Engineer: The target is cytochrome c from Chitinophagia, a member of a well-known family of electron-carrying haem proteins. The binder is a 72-residue minibinder.
Target sequence: MQKAPFKLLSLFLTAFLFCSIQSNAQNMQKGKKIYETRCLACHQADGGGVPNMNAPLDGASNVVGNDIARLVRVIRNGYNERVALDGFYYSNAMTASPDLKDNELADLLTYIRNSWSNKASAINVAQVQAAKKKK
Starting binder sequence: QPPGEKLTPAQTLKNARKRMEYAAKQIPDPDEAIAFVRHQYKRAAKRLTDPDDRRELRRDYDAAVAEVRARQ

Structure prediction before any mutation:
Amino acid sequence: MQKAPFKLLSLFLTAFLFCSIQSNAQNMQKGKKIYETRCLACHQADGGGVPNMNAPLDGASNVVGNDIARLVRVIRNGYNERVALDGFYYSNAMTASPDLKDNELADLLTYIRNSWSNKASAINVAQVQAAKKKK
Amino acid sequence: QPPGEKLTPAQTLKNARKRMEYAAKQIPDPDEAIAFVRHQYKRAAKRLTDPDDRRELRRDYDAAVAEVRARQ
């Protein structure tokens, strides 16, 4: 009889590690899909926005910074006013996305904060929920 | 954190050129237009290490500034 129990355990451990890796990649893919659907037309594929009109996300201090509640509010509520960012003004309104679920918003923010030149912390659902309490 | 979208040097140059050209053509105030062109130049320059790429970026910058000045 073949000694199967050690090989079976090794296969289970390998499968477990592989699932963990796939879960992280799936979250970034979900964030990217939301970006392409909701954000791309204005913020562009490289996150650079449009001069004078649409603010950049790549290298933007308000994107990579620690004020997560502001990021959540901006995406949910939008803006109708001219905004200042990193010494420049951007005049186009930003459309609200109040319909994004908490997990979708967490995935989107994680994607934005880790795309292009950005290297910032991931955003989890608890952080998004905490931001909703702060007005 | 798994990385999201990352740019190559060629994409960095192409995107910087596009934005500098847009600013030079479309931003009405010439001082504001030059400030945006300079901002795009500095942003791209941080991400380019190859001297040939940096020279190409500088030529695109100079062309965009010259375009702003010529429309006055």
How does this starting design sit on the target?

Analyst: First, a caution: the structures and the binding outcomes are all computed from a model's view of the interface, and nothing here is measured. In the modelled pose, three parts of the binder touch the target. The N-terminal loop lies along the target's C-terminal region, where binder E5 forms a salt bridge with target K32 and K6 hydrogen-bonds to the backbone of target N114 and W116. On helix 1, binder R19 pairs with target D46 and reaches the backbone of G48 and G49, while Y22 rests on V50 and P51. On helix 2, F36 covers target P51, N52, F88 and Y90, and R43 and R47 both pair with target D58. A candidate becomes the parent only if it is predicted to bind better.

Engineer: I am weighing up a panel of candidates. Does P2V/E32I/F36L/R43I make the binder stick better to the target?

Analyst: No, it is predicted to make binding worse. In the parent, P2 touches target M28, E32 sits near N52, F36 fills the aromatic patch and R43 pairs with D58. The candidate has no reliably modelled pose, so its new contacts can't be read. Swapping R43 for isoleucine removes a positive charge facing an aspartate, which probably hurts, though four mutations share the blame.

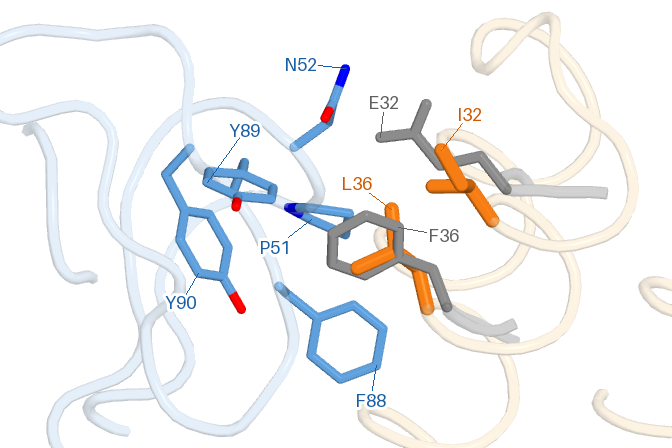
Close-up of F36L and E32I near target P51, N52, F88, Y89 and Y90, with the old side chains gray, the new ones orange and the target's residues blue. Dashes in these pictures mark polar contacts in a single prediction; the text counts only contacts that most of the models share.

Engineer: Would the P3Y/R19L variant count as a downgrade from the parent?

Analyst: Yes, a predicted downgrade. P3 is only a marginal neighbour of target M28 and N114, whereas R19 on helix 1 holds D46 and the G48 and G49 backbone. The model can't settle on a pose for this candidate. Leucine has no charge to offer D46, a likely part of the problem.

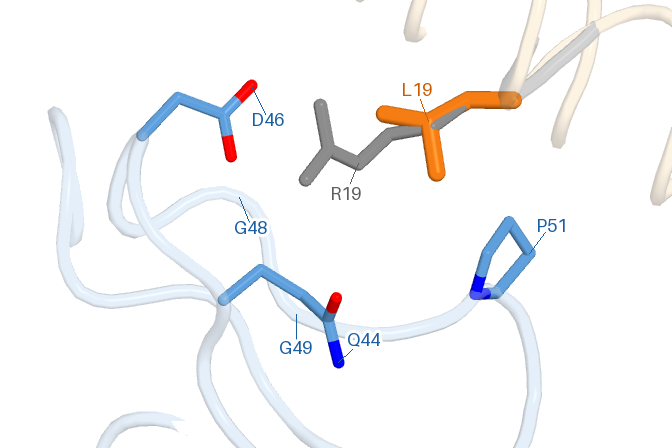
R19L laid onto the earlier design's pose, with target Q44, D46, G48, G49 and P51.

Engineer: Assume K6E/L7M/R19F/R47G were introduced into the same parent. Is binding predicted to drop?

Analyst: Yes, it is predicted to drop. The parent uses K6 on the N114 and W116 backbone, L7 against D46, R19 on D46 and R47 on D58. Once more the pose is too uncertain to interpret. Both arginines lose their charge here, so two links to target aspartates probably go with them.

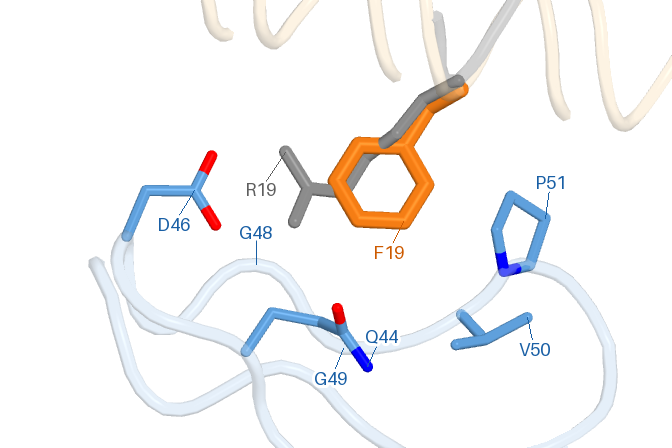
R19F laid onto the earlier design's pose, with target Q44, D46, G48, G49, V50 and P51.

Engineer: Does L7F/E32V/A35L/F36Y make this binder stickier to the target?

Analyst: No, less sticky, by prediction. L7 touches D46 from the loop. The other three positions are on helix 2: E32 and A35 have only slight contact with N52 and F88, and F36 is the main aromatic contact. No dependable pose emerges. The larger side chain at 35 may crowd the interface, but nothing here isolates it.

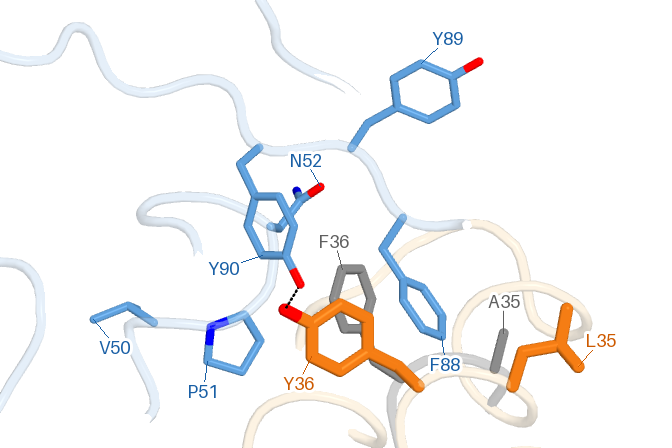
F36Y and A35L beside target V50, P51, N52, F88, Y89 and Y90.

Engineer: Does R19K/A23Y/R43N undermine what the parent already does well?

Analyst: Yes, the prediction is that it undermines it. R19 and R43 supply the pairings with D46 and D58, while A23 on helix 1 has no steady contact. The modelled complex is unreliable. Lysine at 19 keeps the positive charge, so lost charge there can't be the reason; asparagine at 43 does lose it, and tyrosine at 23 adds bulk. Which matters most is unresolved.

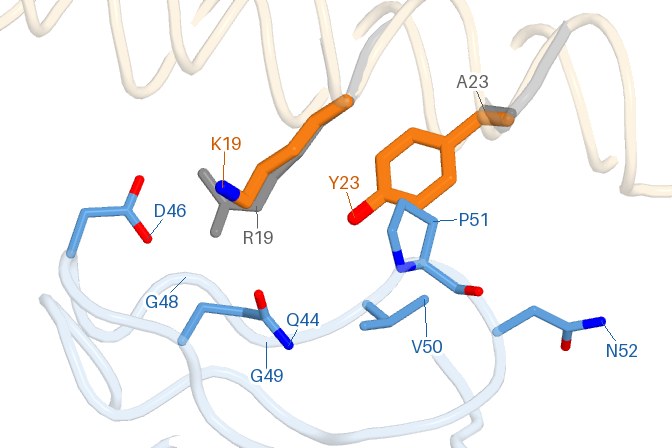
R19K and A23Y laid onto the earlier design's pose, with target Q44, D46, G48, G49, V50, P51 and N52.

Engineer: Still on the starting design, does E5I/F36Y make the binder stick better?

Analyst: No, binding is predicted to stay roughly where it was. This pose is readable. I5 still packs against target W116 but loses the salt bridge with K32 and the backbone hydrogen bonds to S115 and W116. Y36 keeps P51, F88 and Y90 but not N52, and binder Q1 lets go of N114 and A122. The contacts don't explain why so many losses cost so little. The parent stays.

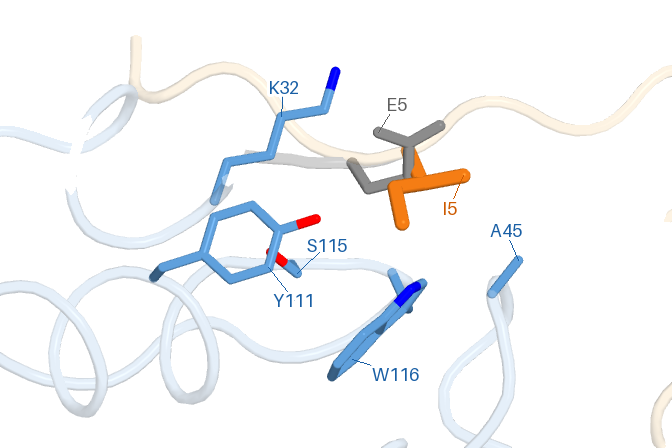
E5I near target K32, A45, Y111, S115 and W116.

Engineer: Should the E5K/R19E/Y22F variant be considered a downgrade from the parent?

Analyst: Yes, a predicted downgrade. E5 pairs with target K32, R19 with D46, and Y22 lies on V50 and P51. The mutations at 5 and 19 reverse both charges, setting lysine against lysine and glutamate against aspartate. That repulsion is a likely cause, and the model finds no trustworthy pose. Y22F can't be judged in this company.

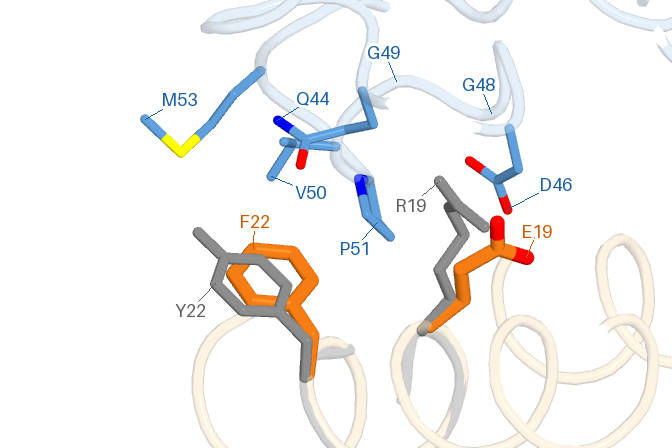
R19E and Y22F laid onto the earlier design's pose, with target Q44, D46, G48, G49, V50, P51 and M53.

Engineer: Suppose Q1V/E5W/K6Y/L7H were introduced. Is binding predicted to drop?

Analyst: Yes, predicted to drop. All four mutations fall in the N-terminal loop, where Q1 meets N114 and A122, E5 holds K32, K6 reaches the N114 and W116 backbone, and L7 touches D46. The pose is no longer well defined. Losing both the acid at 5 and the lysine at 6 probably weakens the loop's grip.

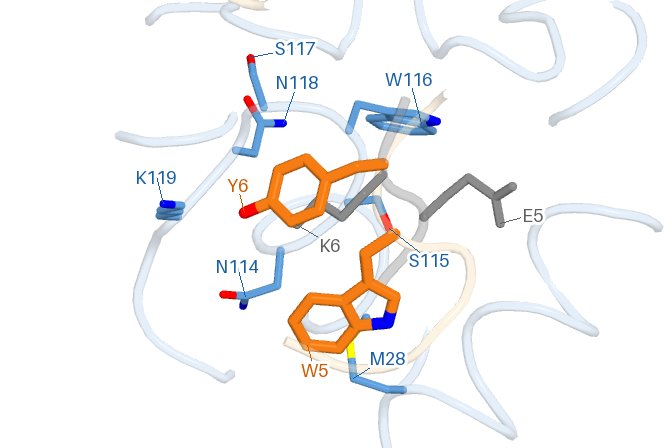
E5W and K6Y near target M28, N114, S115, W116, S117, N118 and K119.

Engineer: Does P2V/E32Q/A35G make this binder stickier?

Analyst: Yes, far stickier, according to the prediction, so all three mutations carry forward into a new parent. V2 shifts from target M28 to A25. On helix 2, Q32 gains a hydrogen bond to N52, where E32 was only nearby, and G35 stays in slight contact with F88. E5 loses its backbone hydrogen bond to S115. The uncharged amide at 32 may suit N52 better than an acid does, but the three mutations aren't separated.

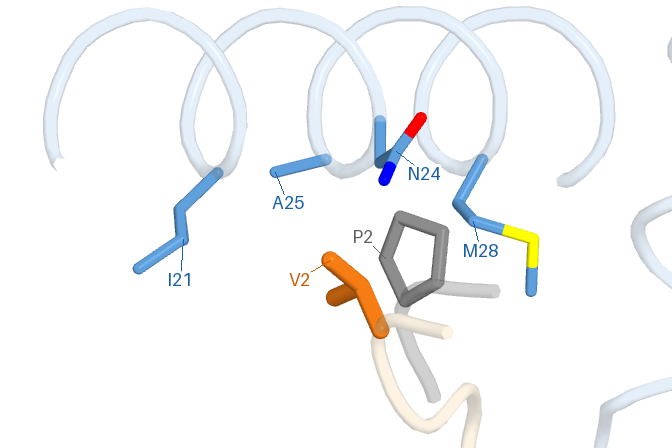
P2V near target I21, N24, A25 and M28.

Engineer: On this new parent, does Y22F/Q40E undermine what already works?

Analyst: No, it is predicted to build on it, and both mutations are kept. F22 on helix 1 still covers target V50 and P51 and adds M53. E40 on helix 2 keeps the P51 contact Q40 had, and E5 regains its backbone hydrogen bond to S115. Dropping a polar hydroxyl plausibly suits this greasy patch, though Q40E may contribute too.

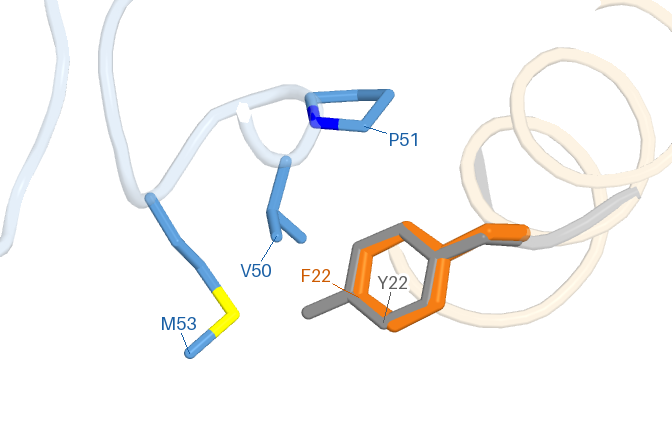
Y22F near target V50, P51 and M53.

Engineer: With those mutations in the parent, does E5F/R43L make the binder stick better?

Analyst: No, it is predicted to make binding much worse. F5 keeps its backbone hydrogen bond with W116 but loses the K32 salt bridge, the backbone bond to S115 and the packing on Y111 and W116. L43 has no steady contact where R43 paired with D58, and R19 loses the G48 and G49 backbone. Two salt bridges disappear together, a probable reason for the large fall.

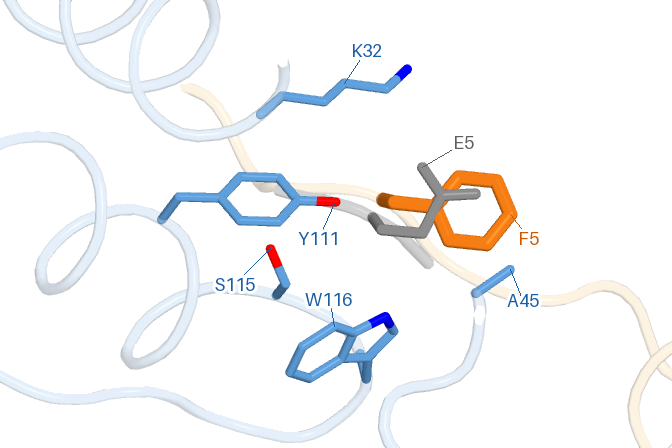
E5F near target K32, A45, Y111, S115 and W116.

Engineer: Is the K6R/N15L/R43P variant a downgrade from the parent?

Analyst: Yes, a large one by prediction. R6 actually gains, reaching the backbone of target N114, W116 and N118 and packing against K119, and H39 picks up a hydrogen bond to Y90. Against that, L15 loses N15's hydrogen bond to D46, P43 loses the pairing with D58, and R19 again loses the G48 and G49 backbone. Proline is also a poor fit inside a helix, so R43P is a likely contributor.

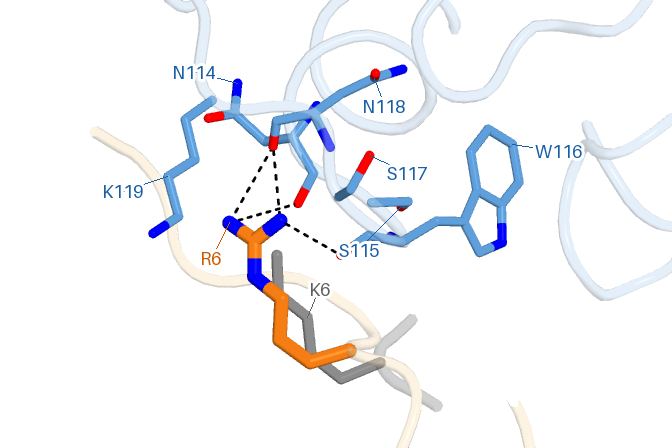
K6R near target N114, S115, W116, S117, N118 and K119.

Engineer: Assume N15Y/R19T/H39Y/R43L were introduced. Is binding predicted to drop?

Analyst: Yes, and by a wide margin. The parent has N15 and R19 on target D46, H39 on F88 and R43 on D58. With all four changed, the model offers no pose worth reading. Threonine and leucine carry no charge, so both aspartates probably lose their partners.

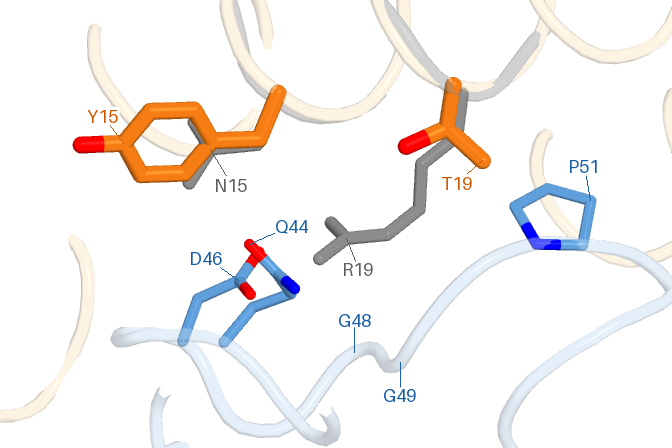
R19T and N15Y laid onto the earlier design's pose, with target Q44, D46, G48, G49 and P51.

Engineer: Does L7I/R19N/R43W/R47Q make this binder stickier?

Analyst: No, far less sticky, as predicted. L7 and R19 both meet D46, and R43 and R47 both pair with D58. The candidate replaces all three arginines with uncharged residues, which likely strips the charge pairing from both aspartates. Its pose is unresolved, so R47Q can't be judged separately.

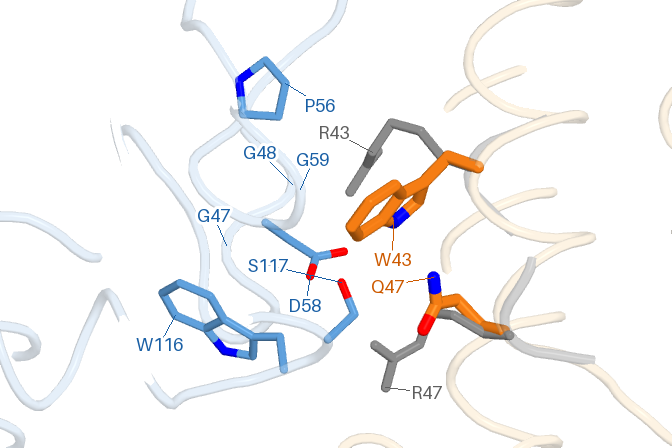
R43W and R47Q laid onto the earlier design's pose, with target G47, G48, P56, D58, G59, W116 and S117.

Engineer: Does R19N/E40R/R43Q undermine what the parent does well?

Analyst: Yes, badly, by prediction. R19 and R43 again give up their charges, while E40, which packs against target P51, becomes arginine. The pose can't be relied on. Polar side chains at 19 and 43 probably can't replace full charge pairing, and R40 evidently doesn't make up for it.

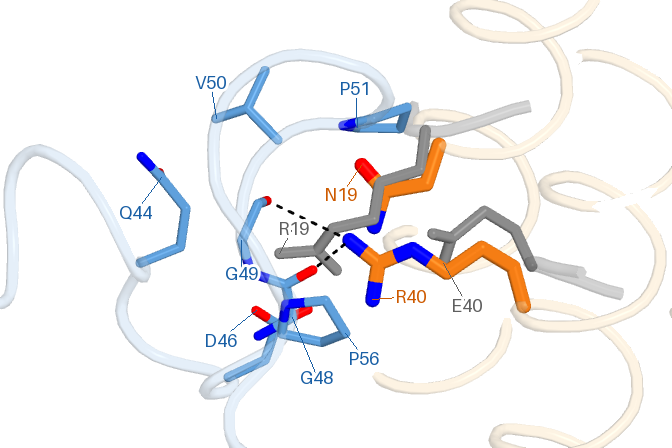
R19N and E40R near target Q44, D46, G48, G49, V50, P51 and P56.

Engineer: Does E5K/L7Q/A23Q make the binder stick better?

Analyst: No, binding is predicted to be much worse. E5 pairs with K32 and packs on Y111 and W116, L7 touches D46, and A23 lightly meets P51. No firm pose is modelled. Lysine at 5 would face target K32 with like charge, the likeliest fault, although the other two mutations may add to it.

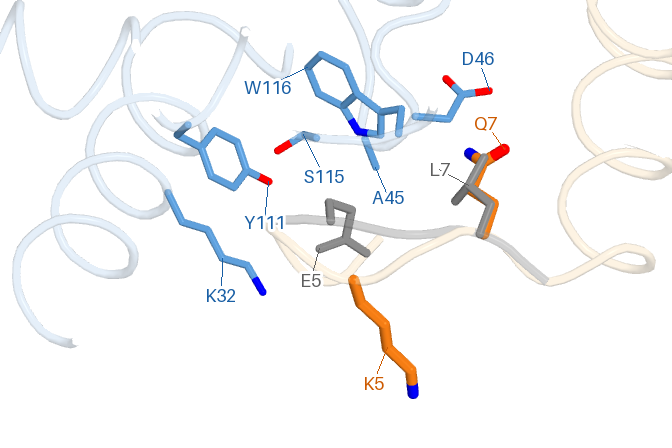
E5K and L7Q laid onto the earlier design's pose, with target K32, A45, D46, Y111, S115 and W116.

Engineer: Is the V2P/R17K/H39Q/R47Q variant a downgrade from the parent?

Analyst: No, a predicted upgrade, and it becomes the parent. P2 returns and now touches target N24. K17, like R17, has no steady contact. Q39 keeps F88 and adds a hydrogen bond to Y90. Q47 trades its salt bridge with D58 for a hydrogen bond and packs on W116, while R43 gains the backbone of D46. There are costs: N15 loses its hydrogen bond to D46, and E40 leaves P51 to sit near D46, a like charge. Q39's added polar contact may help, but no single mutation is isolated.

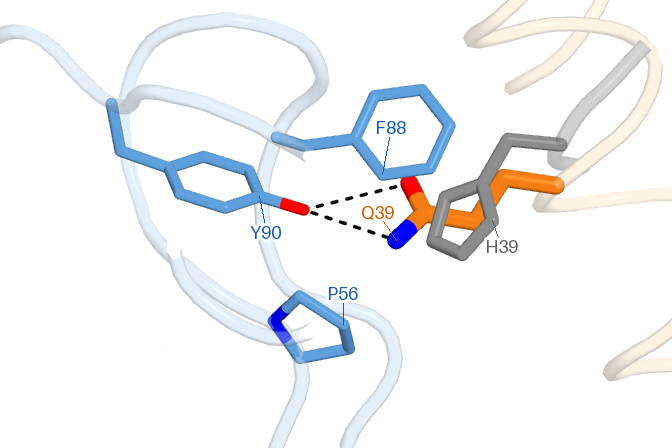
H39Q near target P56, F88 and Y90.

Engineer: Assume P9A/P30T/F36H/Q47A were introduced into that parent. Is binding predicted to drop?

Analyst: Yes, predicted to drop. Positions 9 and 30 have no steady contact before or after. H36 touches the same residues as F36: P51, N52, F88 and Y90. A47 loses the hydrogen bond to D58 and the packing on W116, and R43 lets go of D46. K6 and N15 gain hydrogen bonds, to the N114 backbone and to D46. Alanine is too short and nonpolar to replace Q47's contacts, a probable part of the loss.

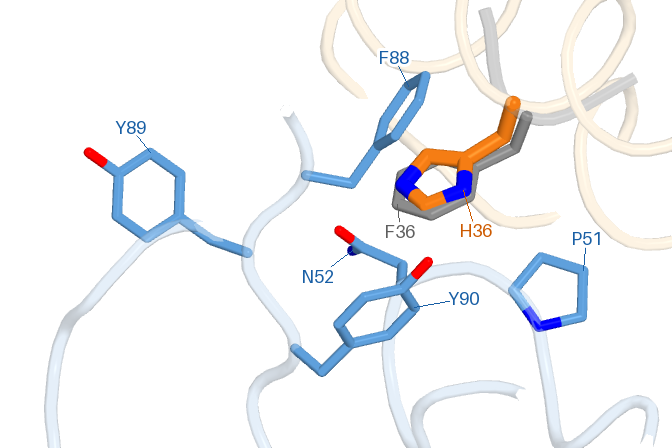
F36H near target P51, N52, F88, Y89 and Y90.

Engineer: Which design is the overall best, then?

Analyst: The parent that last candidate started from, predicted to bind far better than the starting design. It carries R17K, Y22F, E32Q, A35G, H39Q, Q40E and R47Q, with proline back at position 2.
Final binder sequence: QPPGEKLTPAQTLKNAKKRMEFAAKQIPDPDQAIGFVRQEYKRAAKQLTDPDDRRELRRDYDAAVAEVRARQ

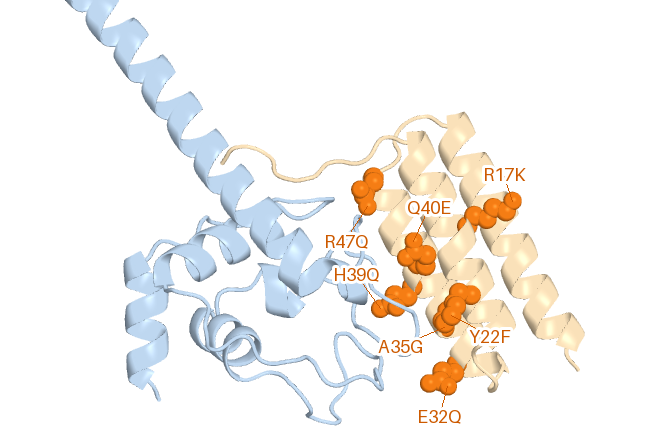
The whole final complex, with the target pale blue, the binder pale orange and the side chains that differ from the start as orange spheres.

Engineer: What does this target want from a binder?

Analyst: The predictions favor positive charge facing target D46 and D58. Keep arginine at 19 and 43: every replacement tried at either position came in a weaker candidate, even lysine at 19, though always alongside other mutations. Position 47 is more tolerant. Glutamine works there in the best design, while glycine and alanine appear only in weaker candidates.

Around target V50, P51, F88 and Y90, the predictions favor flat, greasy side chains: phenylalanine at 22 and 36. Tyrosine at 36 once held level, so it isn't excluded. Glutamine suits 32 and 39, beside N52 and Y90, whereas isoleucine and valine at 32 and tyrosine at 39 came only in losing sets. Small residues look safer at 23 and 35.

In the N-terminal loop, glutamate at 5 matches target K32. Lysine there looks the worst choice, while isoleucine once held level. Leucine at 7 and lysine at 6 are sensible to keep, since no set that changed them did better. Position 2 accepts proline or valine.

Above all, avoid removing or reversing several charges at once. Most of these mutations were tested in groups, so treat each preference as a lead to test singly.